Researcher: The target is a bacterial DUF5069 domain-containing protein: MDLRTSRPRSPYATVGGIRFLPRTIDKMRAHLSGTAGDYVAHTGASRTIFRLFGISSGTFEEIVKANQTDEEILVALMGVKKLTPAEIDRFSNGLFMRVACWWLRNDCDPS

The starting binder is a nanobody, numbered sequentially along its chain: QVQLQESGGGLVMTGGSLRLSCAVSGRTSSTGFYAWFRQAPGKEREFVSGMFPFDDTTYSADSVKDRFTISRDKTKNTVYLQMNSLKPEDTAVYYCAAMGPSGYDTDSLEGLFQYWGQGTQVTVSS

Here is the predicted structure of the unmutated complex.
Amino acid sequence: MDLRTSRPRSPYATVGGIRFLPRTIDKMRAHLSGTAGDYVAHTGASRTIFRLFGISSGTFEEIVKANQTDEEILVALMGVKKLTPAEIDRFSNGLFMRVACWWLRNDCDPS
Amino acid sequence: QVQLQESGGGLVMTGGSLRLSCAVSGRTSSTGFYAWFRQAPGKEREFVSGMFPFDDTTYSADSVKDRFTISRDKTKNTVYLQMNSLKPEDTAVYYCAAMGPSGYDTDSLEGLFQYWGQGTQVTVSS
Repeated sequence: MDLRTSRPRSPYATVGGIRFLPRTIDKMRAHLSGTAGDYVAHTGASRTIFRLFGISSGTFEEIVKANQTDEEILVALMGVKKLTPAEIDRFSNGLFMRVACWWLRNDCDPS
Repeated sequence: QVQLQESGGGLVMTGGSLRLSCAVSGRTSSTGFYAWFRQAPGKEREFVSGMFPFDDTTYSADSVKDRFTISRDKTKNTVYLQMNSLKPEDTAVYYCAAMGPSGYDTDSLEGLFQYWGQGTQVTVSS
């Protein structure tokens, strides 16, 4: 993915009910390809995903590098820390995520 | 750039009411979310209440949601916090805050806010 010429997925998008995760994966994929542009994959709002799973940004990078699909990445993440439906709901529908998603709502792939 | 100036703080008895005002000036077309935060002595600054400028949606911390109401007067470019049924634990410096173009790349709610006022003291006595 080349984020110098396109935008990541919507902050509202989910994988396994986890909001922001598709966007966080897009940014990391672009980073691994040297095409992240102005997007930052290891810091900023992406840290909320790393904190949710109790991992470093480097561990997340290795998981993304080793897996082809969003679903495979989620399986690997759940292998590090299994999240309950309640934990996912508190993360995806909490105040921080609602405000962040609203602010980023137009900084995403228009499709 | 946006400038925020709080007013309306003061001393009030338990059970009383205050209305805080936040005058907003500068380039407001780029601000999206307005909020009130507060900081009590020896505590971290905490979110109190916030609102989106484009609809009636508001958010309040659980500790204040039945007592405090955020509102906005677009013609005066002013954000308000109506505080009712005040308690001693509401004693704090209250800050008005606004989001800016670059505040969203952060992992904390407070970090989403680029513009801050100097604060206004609210003291609730028993």

Modeller: All structures and binding outcomes here are computed, and none has been measured.

Researcher: The first round changes D to Y at position 105 and D to W at position 107. Does the modelled complex tighten or loosen?

Modeller: It loosens greatly. In the starting CDR3, D105 rests against target G44 and hydrogen bonds to the backbone of target A45, while D107 lies against target R47 and forms a salt bridge with target R51. With both aromatics the binder has no reliable placement, though this round cannot apportion the blame.

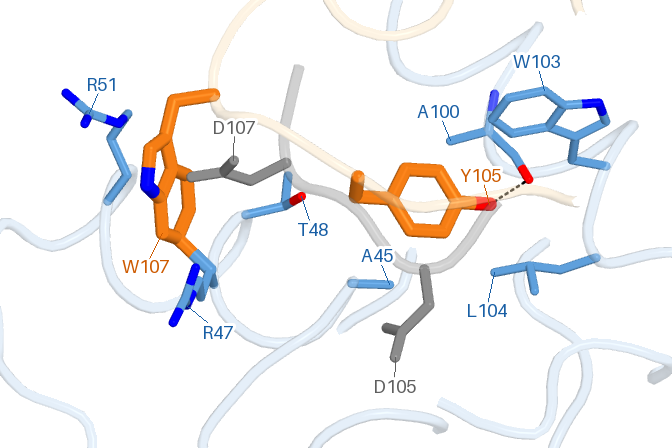
D to Y at position 105 and D to W at position 107, with old side chains gray, new ones orange and target residues, including A45, R47 and R51, blue. Throughout, dashed lines are the polar contacts of just the one model drawn; the description keeps to bonds found in a majority of the models.

Researcher: Does T to I at position 31, with F to L at position 54, make a better binder than the start?

Modeller: Yes, it is predicted to be better, and becomes the current lead. In CDR1, I31 grazes target W102, where T31 had no steady contact. In CDR2, L54 gives up the packing of F54 against that tryptophan. These contacts don't explain the gain, and neither change can be credited alone.

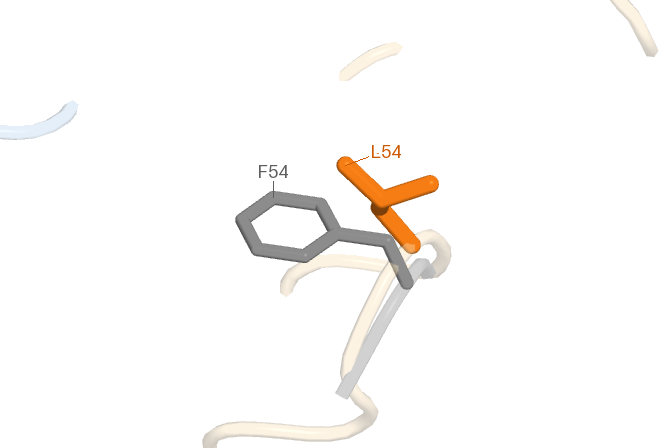
F to L at position 54, with the old binder laid onto the new pose and no target residue close enough to draw.

Researcher: What does T to I at position 106 do to the interaction?

Modeller: It loosens the predicted interaction sharply. Binder T106 makes a backbone-to-backbone hydrogen bond with target A45, and the variant cannot be placed with confidence. Isoleucine has the same backbone atoms, so threonine's hydroxyl or smaller size may help seat this stretch of CDR3.

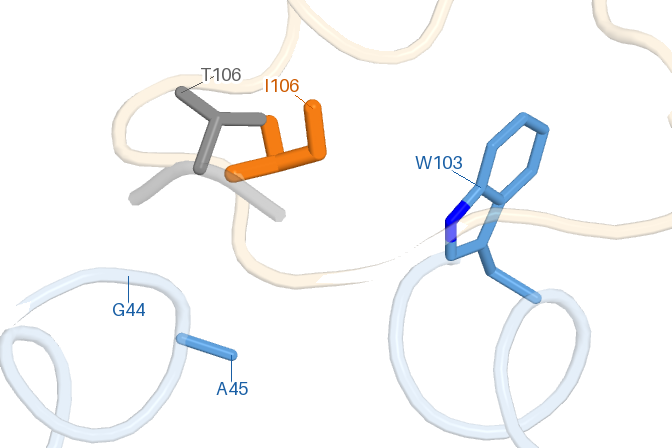
T to I at position 106, beside target G44, A45 and W103.

Researcher: With G to N at position 103, is binding better or worse than in the current lead?

Modeller: Worse; predicted binding drops. Either residue at this CDR3 position only brushes target W103, and binder S102 even gains packing there. The contacts don't account for the loss, though the loop may need glycine's flexibility.

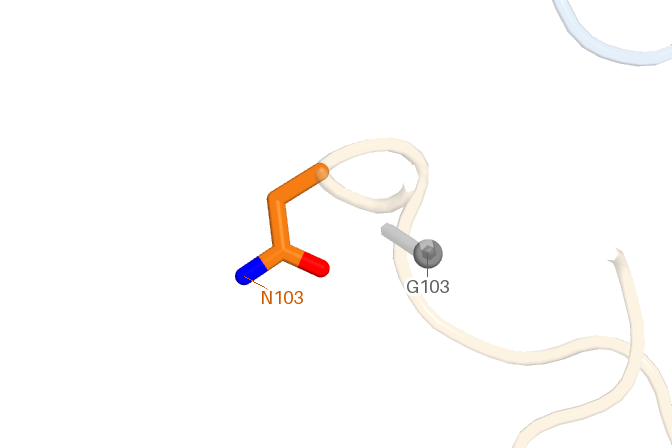
G to N at position 103, with the old binder laid onto the new pose and no target residue within drawing range.

Researcher: Is Y to R at position 59 an improvement or a regression?

Modeller: A large predicted regression, with no dependable pose. Y59 in CDR2 lies against target L95 and R98 and hydrogen bonds to the latter. Arginine removes the ring and would bring a positive charge next to target R98, both plausible costs.

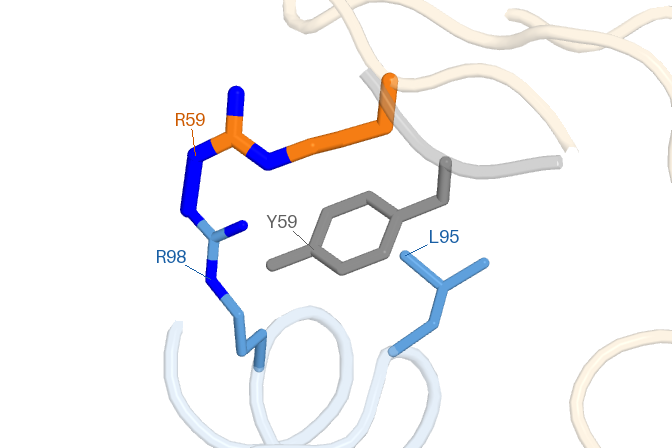
Y to R at position 59, beside target L95 and R98.

Researcher: Do G to L at position 32 and S to D at position 108 together weaken the binder?

Modeller: Yes, it is predicted to be much weaker, and its position becomes uncertain. G32 in CDR1 skims target W102, and S108 in CDR3 skims target F96. Leucine may crowd its loop, or aspartate may sit poorly beside a hydrophobic ring; the pair leaves this unresolved.

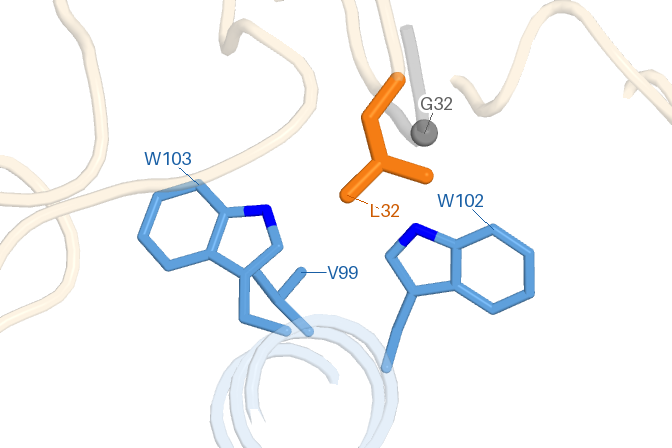
G to L at position 32, near target V99, W102 and W103.

Researcher: Does L to I at position 109 tighten or loosen the complex?

Modeller: It loosens the modelled complex greatly. L109 in CDR3 nestles against target L95, F96 and V99, whereas the isoleucine variant finds no convincing fit. Both side chains are hydrophobic and equal in size, so this patch probably discriminates by where they branch.

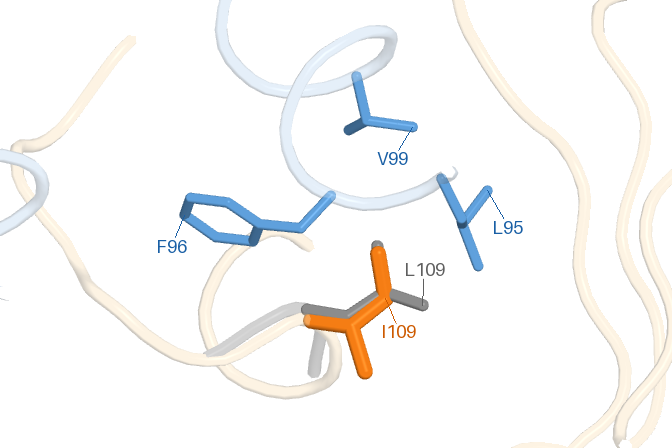
L to I at position 109, with target L95, F96 and V99.

Researcher: Is the version with D to N at position 105 better than the current lead?

Modeller: No, it is predicted to be far poorer. Binder D105 meets target G44 and bonds to the backbone of target A45, but with asparagine no trustworthy pose emerges. The shapes are nearly identical, which suggests that the charged carboxylate, a strong hydrogen bond acceptor, is what matters.

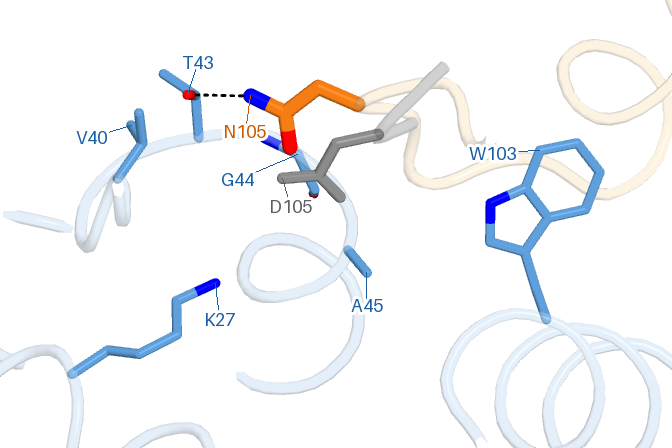
D to N at position 105, with target residues including K27, G44 and A45.

Researcher: Tell me what G to K at position 100 does to the interaction.

Modeller: It loosens it severely in the prediction. G100 in CDR3 has only a glancing contact with target W102, yet lysine leaves the binding arrangement unresolved. A long, charged side chain may not fit here, or the backbone may need a shape that favors glycine.

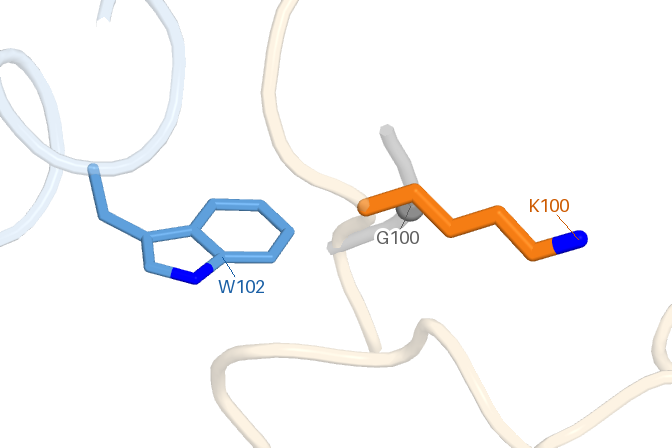
G to K at position 100, with the variant laid onto the earlier design's pose near target W102.

Researcher: Suppose I order the variant with Y to D at position 104. Should it bind better or worse?

Modeller: Worse; binding is expected to drop. Both residues at this CDR3 position make only marginal contact with target W103, so the contacts offer no explanation. The tyrosine might support the loop itself.

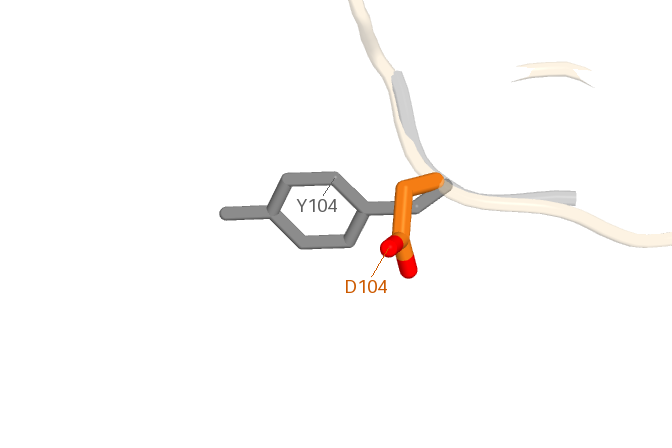
Y to D at position 104, with no target residue near enough to show.

Researcher: Is D to M at position 107 a step forward or back?

Modeller: A large step back in predicted binding, with no reliable placement. Binder D107 lies against target R47 and pairs with target R51. Neutral methionine cannot form that salt bridge, so a negative charge probably matters beside these arginines. That also fits the earlier variant carrying tryptophan here.

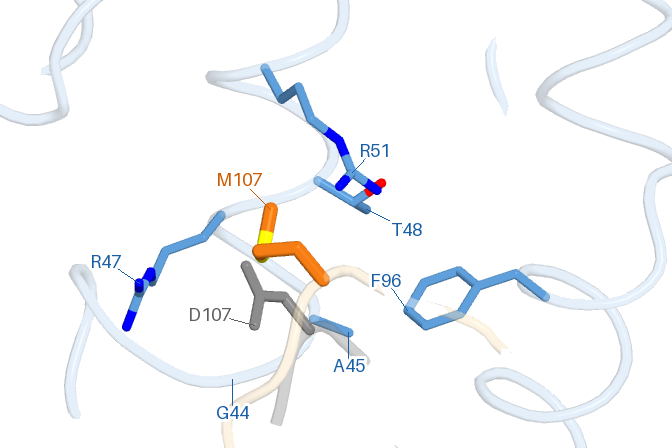
D to M at position 107, with target residues including R47, T48 and R51.

Researcher: Does Y to F at position 59 make the binder weaker?

Modeller: Yes, weaker in the model. Binder F59 keeps the packing against target L95 and R98 but loses the hydrogen bond to R98. The loss is milder than with arginine, suggesting that ring and hydroxyl both contribute.

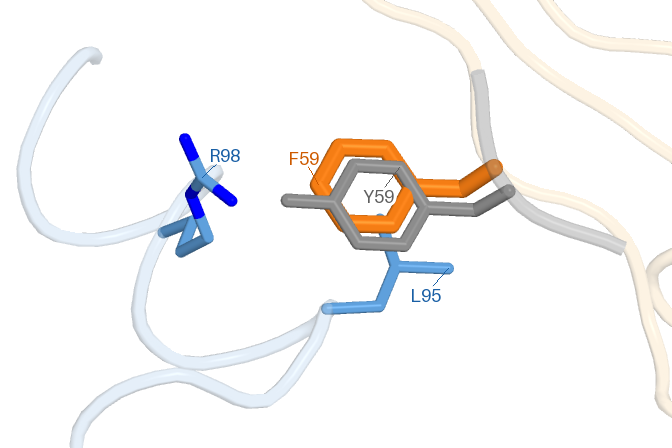
Y to F at position 59, beside target L95 and R98.

Researcher: Is the complex tighter or looser with P to R at position 101?

Modeller: The computed complex is looser. P101 in CDR3 lightly touches target W102 and W103. Arginine adds a backbone hydrogen bond to target W103 but puts its charge near target R105. Repulsion, or the loss of proline's rigidity, may outweigh the new bond.

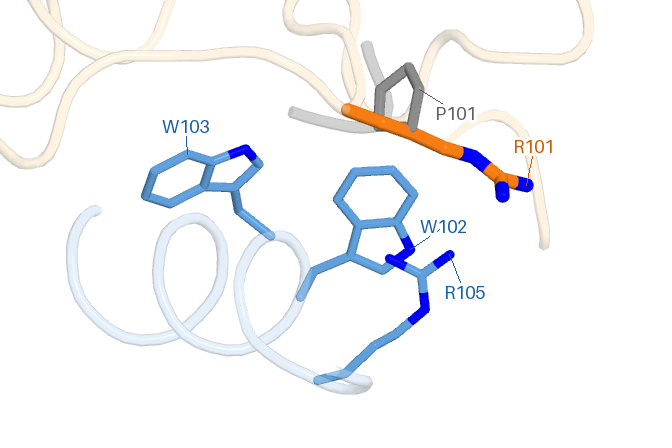
P to R at position 101, near target W102, W103 and R105.

Researcher: Does L to F at position 112 give a better binder than the current lead?

Modeller: Yes, a far better one by prediction, and it becomes the current lead. Like leucine, F112 in CDR3 sits against target F96, V99, A100 and W103; its larger ring probably fills this hydrophobic patch more fully. Elsewhere, binder D55 gains a salt bridge with target R98, binder T57 packs against that arginine, and binder P101 gains a backbone hydrogen bond to target W103.

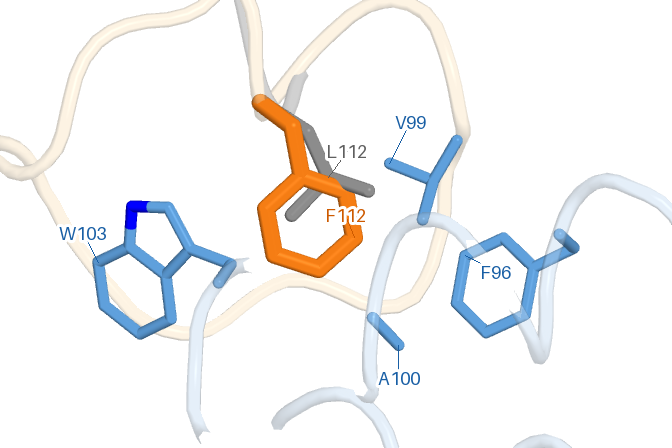
L to F at position 112, with target F96, V99, A100 and W103.

Researcher: How does T to Q at position 106 affect the interaction?

Modeller: It greatly loosens the modelled interaction, although the backbone bond to target A45 survives. Around target W103, binder P101 and S102 lose backbone hydrogen bonds and binder D105 loses its packing, while binder G103 gains a backbone bond. As with isoleucine, a larger residue lacking the hydroxyl seems to disturb the loop.

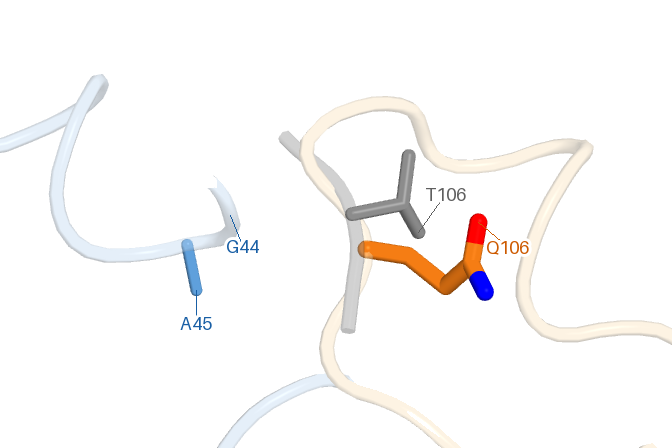
T to Q at position 106, beside target G44 and A45.

Researcher: Would a variant with T to S at position 57 bind better or worse?

Modeller: Neither; predicted binding is about the same, so the current lead keeps threonine. Serine at this CDR2 position retains the hydrogen bond to target R98 but loses the packing, suggesting that threonine's methyl group adds little.

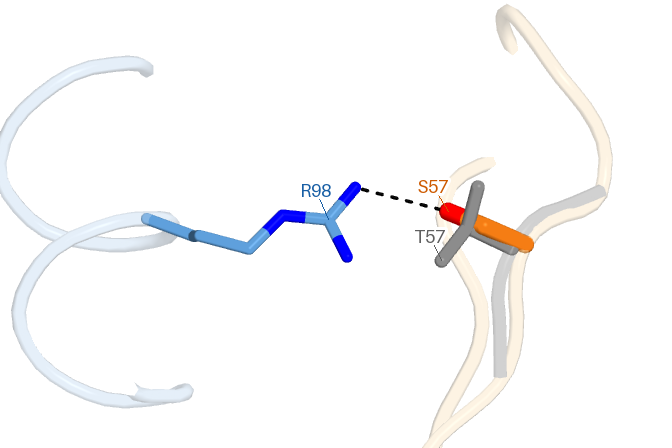
T to S at position 57, beside target R98.

Researcher: Is G to Y at position 32 an improvement or a regression?

Modeller: A predicted regression. Binder Y32 packs against target W102, which glycine only grazed. However, binder F33 loses its packing with target V99, binder T57 its packing with target R98, and binder P101 its backbone bond to target W103. Bulk here may displace neighbouring loops, which could also apply to the earlier leucine.

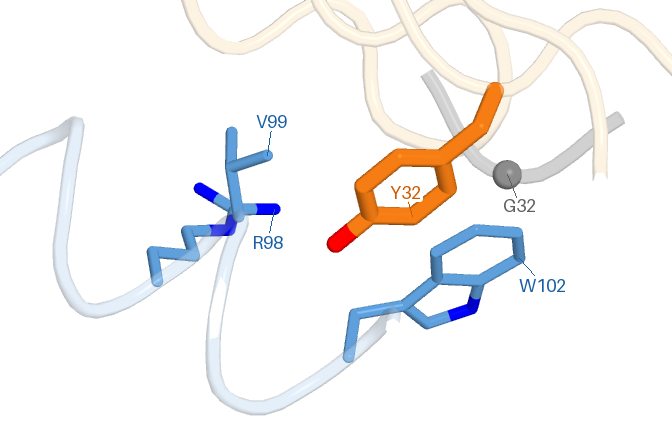
G to Y at position 32, near target R98, V99 and W102.

Researcher: Does F to M at position 113 weaken binding?

Modeller: No, predicted binding is much stronger, and this becomes the current lead. Neither residue at this CDR3 position steadily contacts the target, so the effect is probably indirect, through how the loop settles. Binder L109 gains packing with target F96, and binder G100 forms a backbone hydrogen bond to target W103 as binder P101 and S102 lose theirs. Binder T57 also loses its packing with target R98.

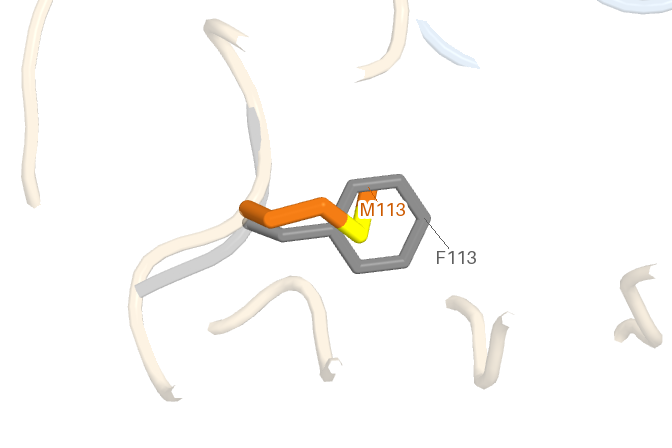
F to M at position 113, with no target residue close enough to appear.

Researcher: Does T to E at position 57 tighten or loosen the complex?

Modeller: Neither; modelled binding is about the same, and threonine stays. Binder T57 now only brushes target R98, whereas glutamate forms a salt bridge with it. That may add little because binder D55 already pairs with this arginine in the current lead.

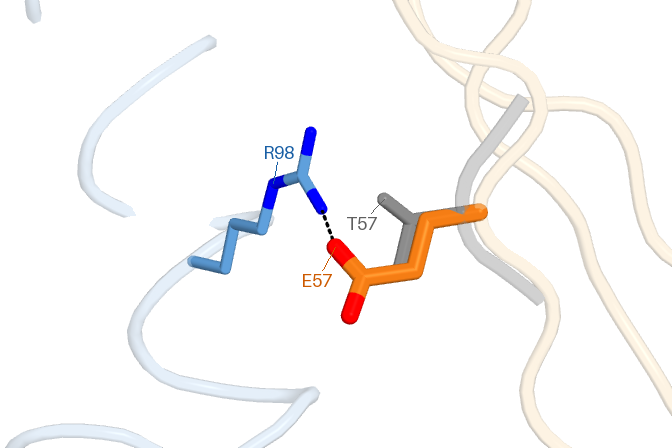
T to E at position 57, beside target R98.

Researcher: Which design is best overall?

Modeller: The one carrying T to I at position 31, F to L at position 54, L to F at position 112 and F to M at position 113. Its interface is confidently modelled, and it is predicted to bind far better than the start: QVQLQESGGGLVMTGGSLRLSCAVSGRTSSIGFYAWFRQAPGKEREFVSGMFPLDDTTYSADSVKDRFTISRDKTKNTVYLQMNSLKPEDTAVYYCAAMGPSGYDTDSLEGFMQYWGQGTQVTVSS

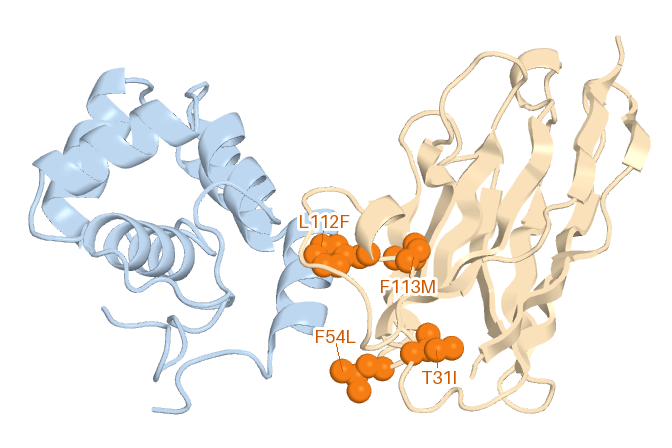
The whole final complex, with the target pale blue, the binder pale orange and side chains that differ from the start as orange spheres.

Researcher: What does this target want from a binder?

Modeller: The predictions favor well-fitted hydrophobic side chains against the target's helical stretch from L95 to W103, especially leucine at binder position 109 and phenylalanine at 112. Binder F33, F47, F52 and M99 also cover that surface, though their roles are untested. At binder position 59, tyrosine is preferred to phenylalanine or arginine.

For polar contacts, they favor binder D105 and T106 against the backbone of target A45, and binder D107 beside target R47 and R51. Binder D55 pairs with target R98, while binder position 57 tolerates threonine, serine or glutamate. Away from direct contact, methionine is favored over phenylalanine at binder position 113.

Within the binder, the predictions argue against neutralizing D105 or D107, enlarging T106, altering the branching of L109, or adding positive charge near the target's arginines. They also favor keeping binder G32, G100, P101, G103 and Y104, which probably shape the loops: a new contact can come with weaker predicted binding when its neighbours are disturbed.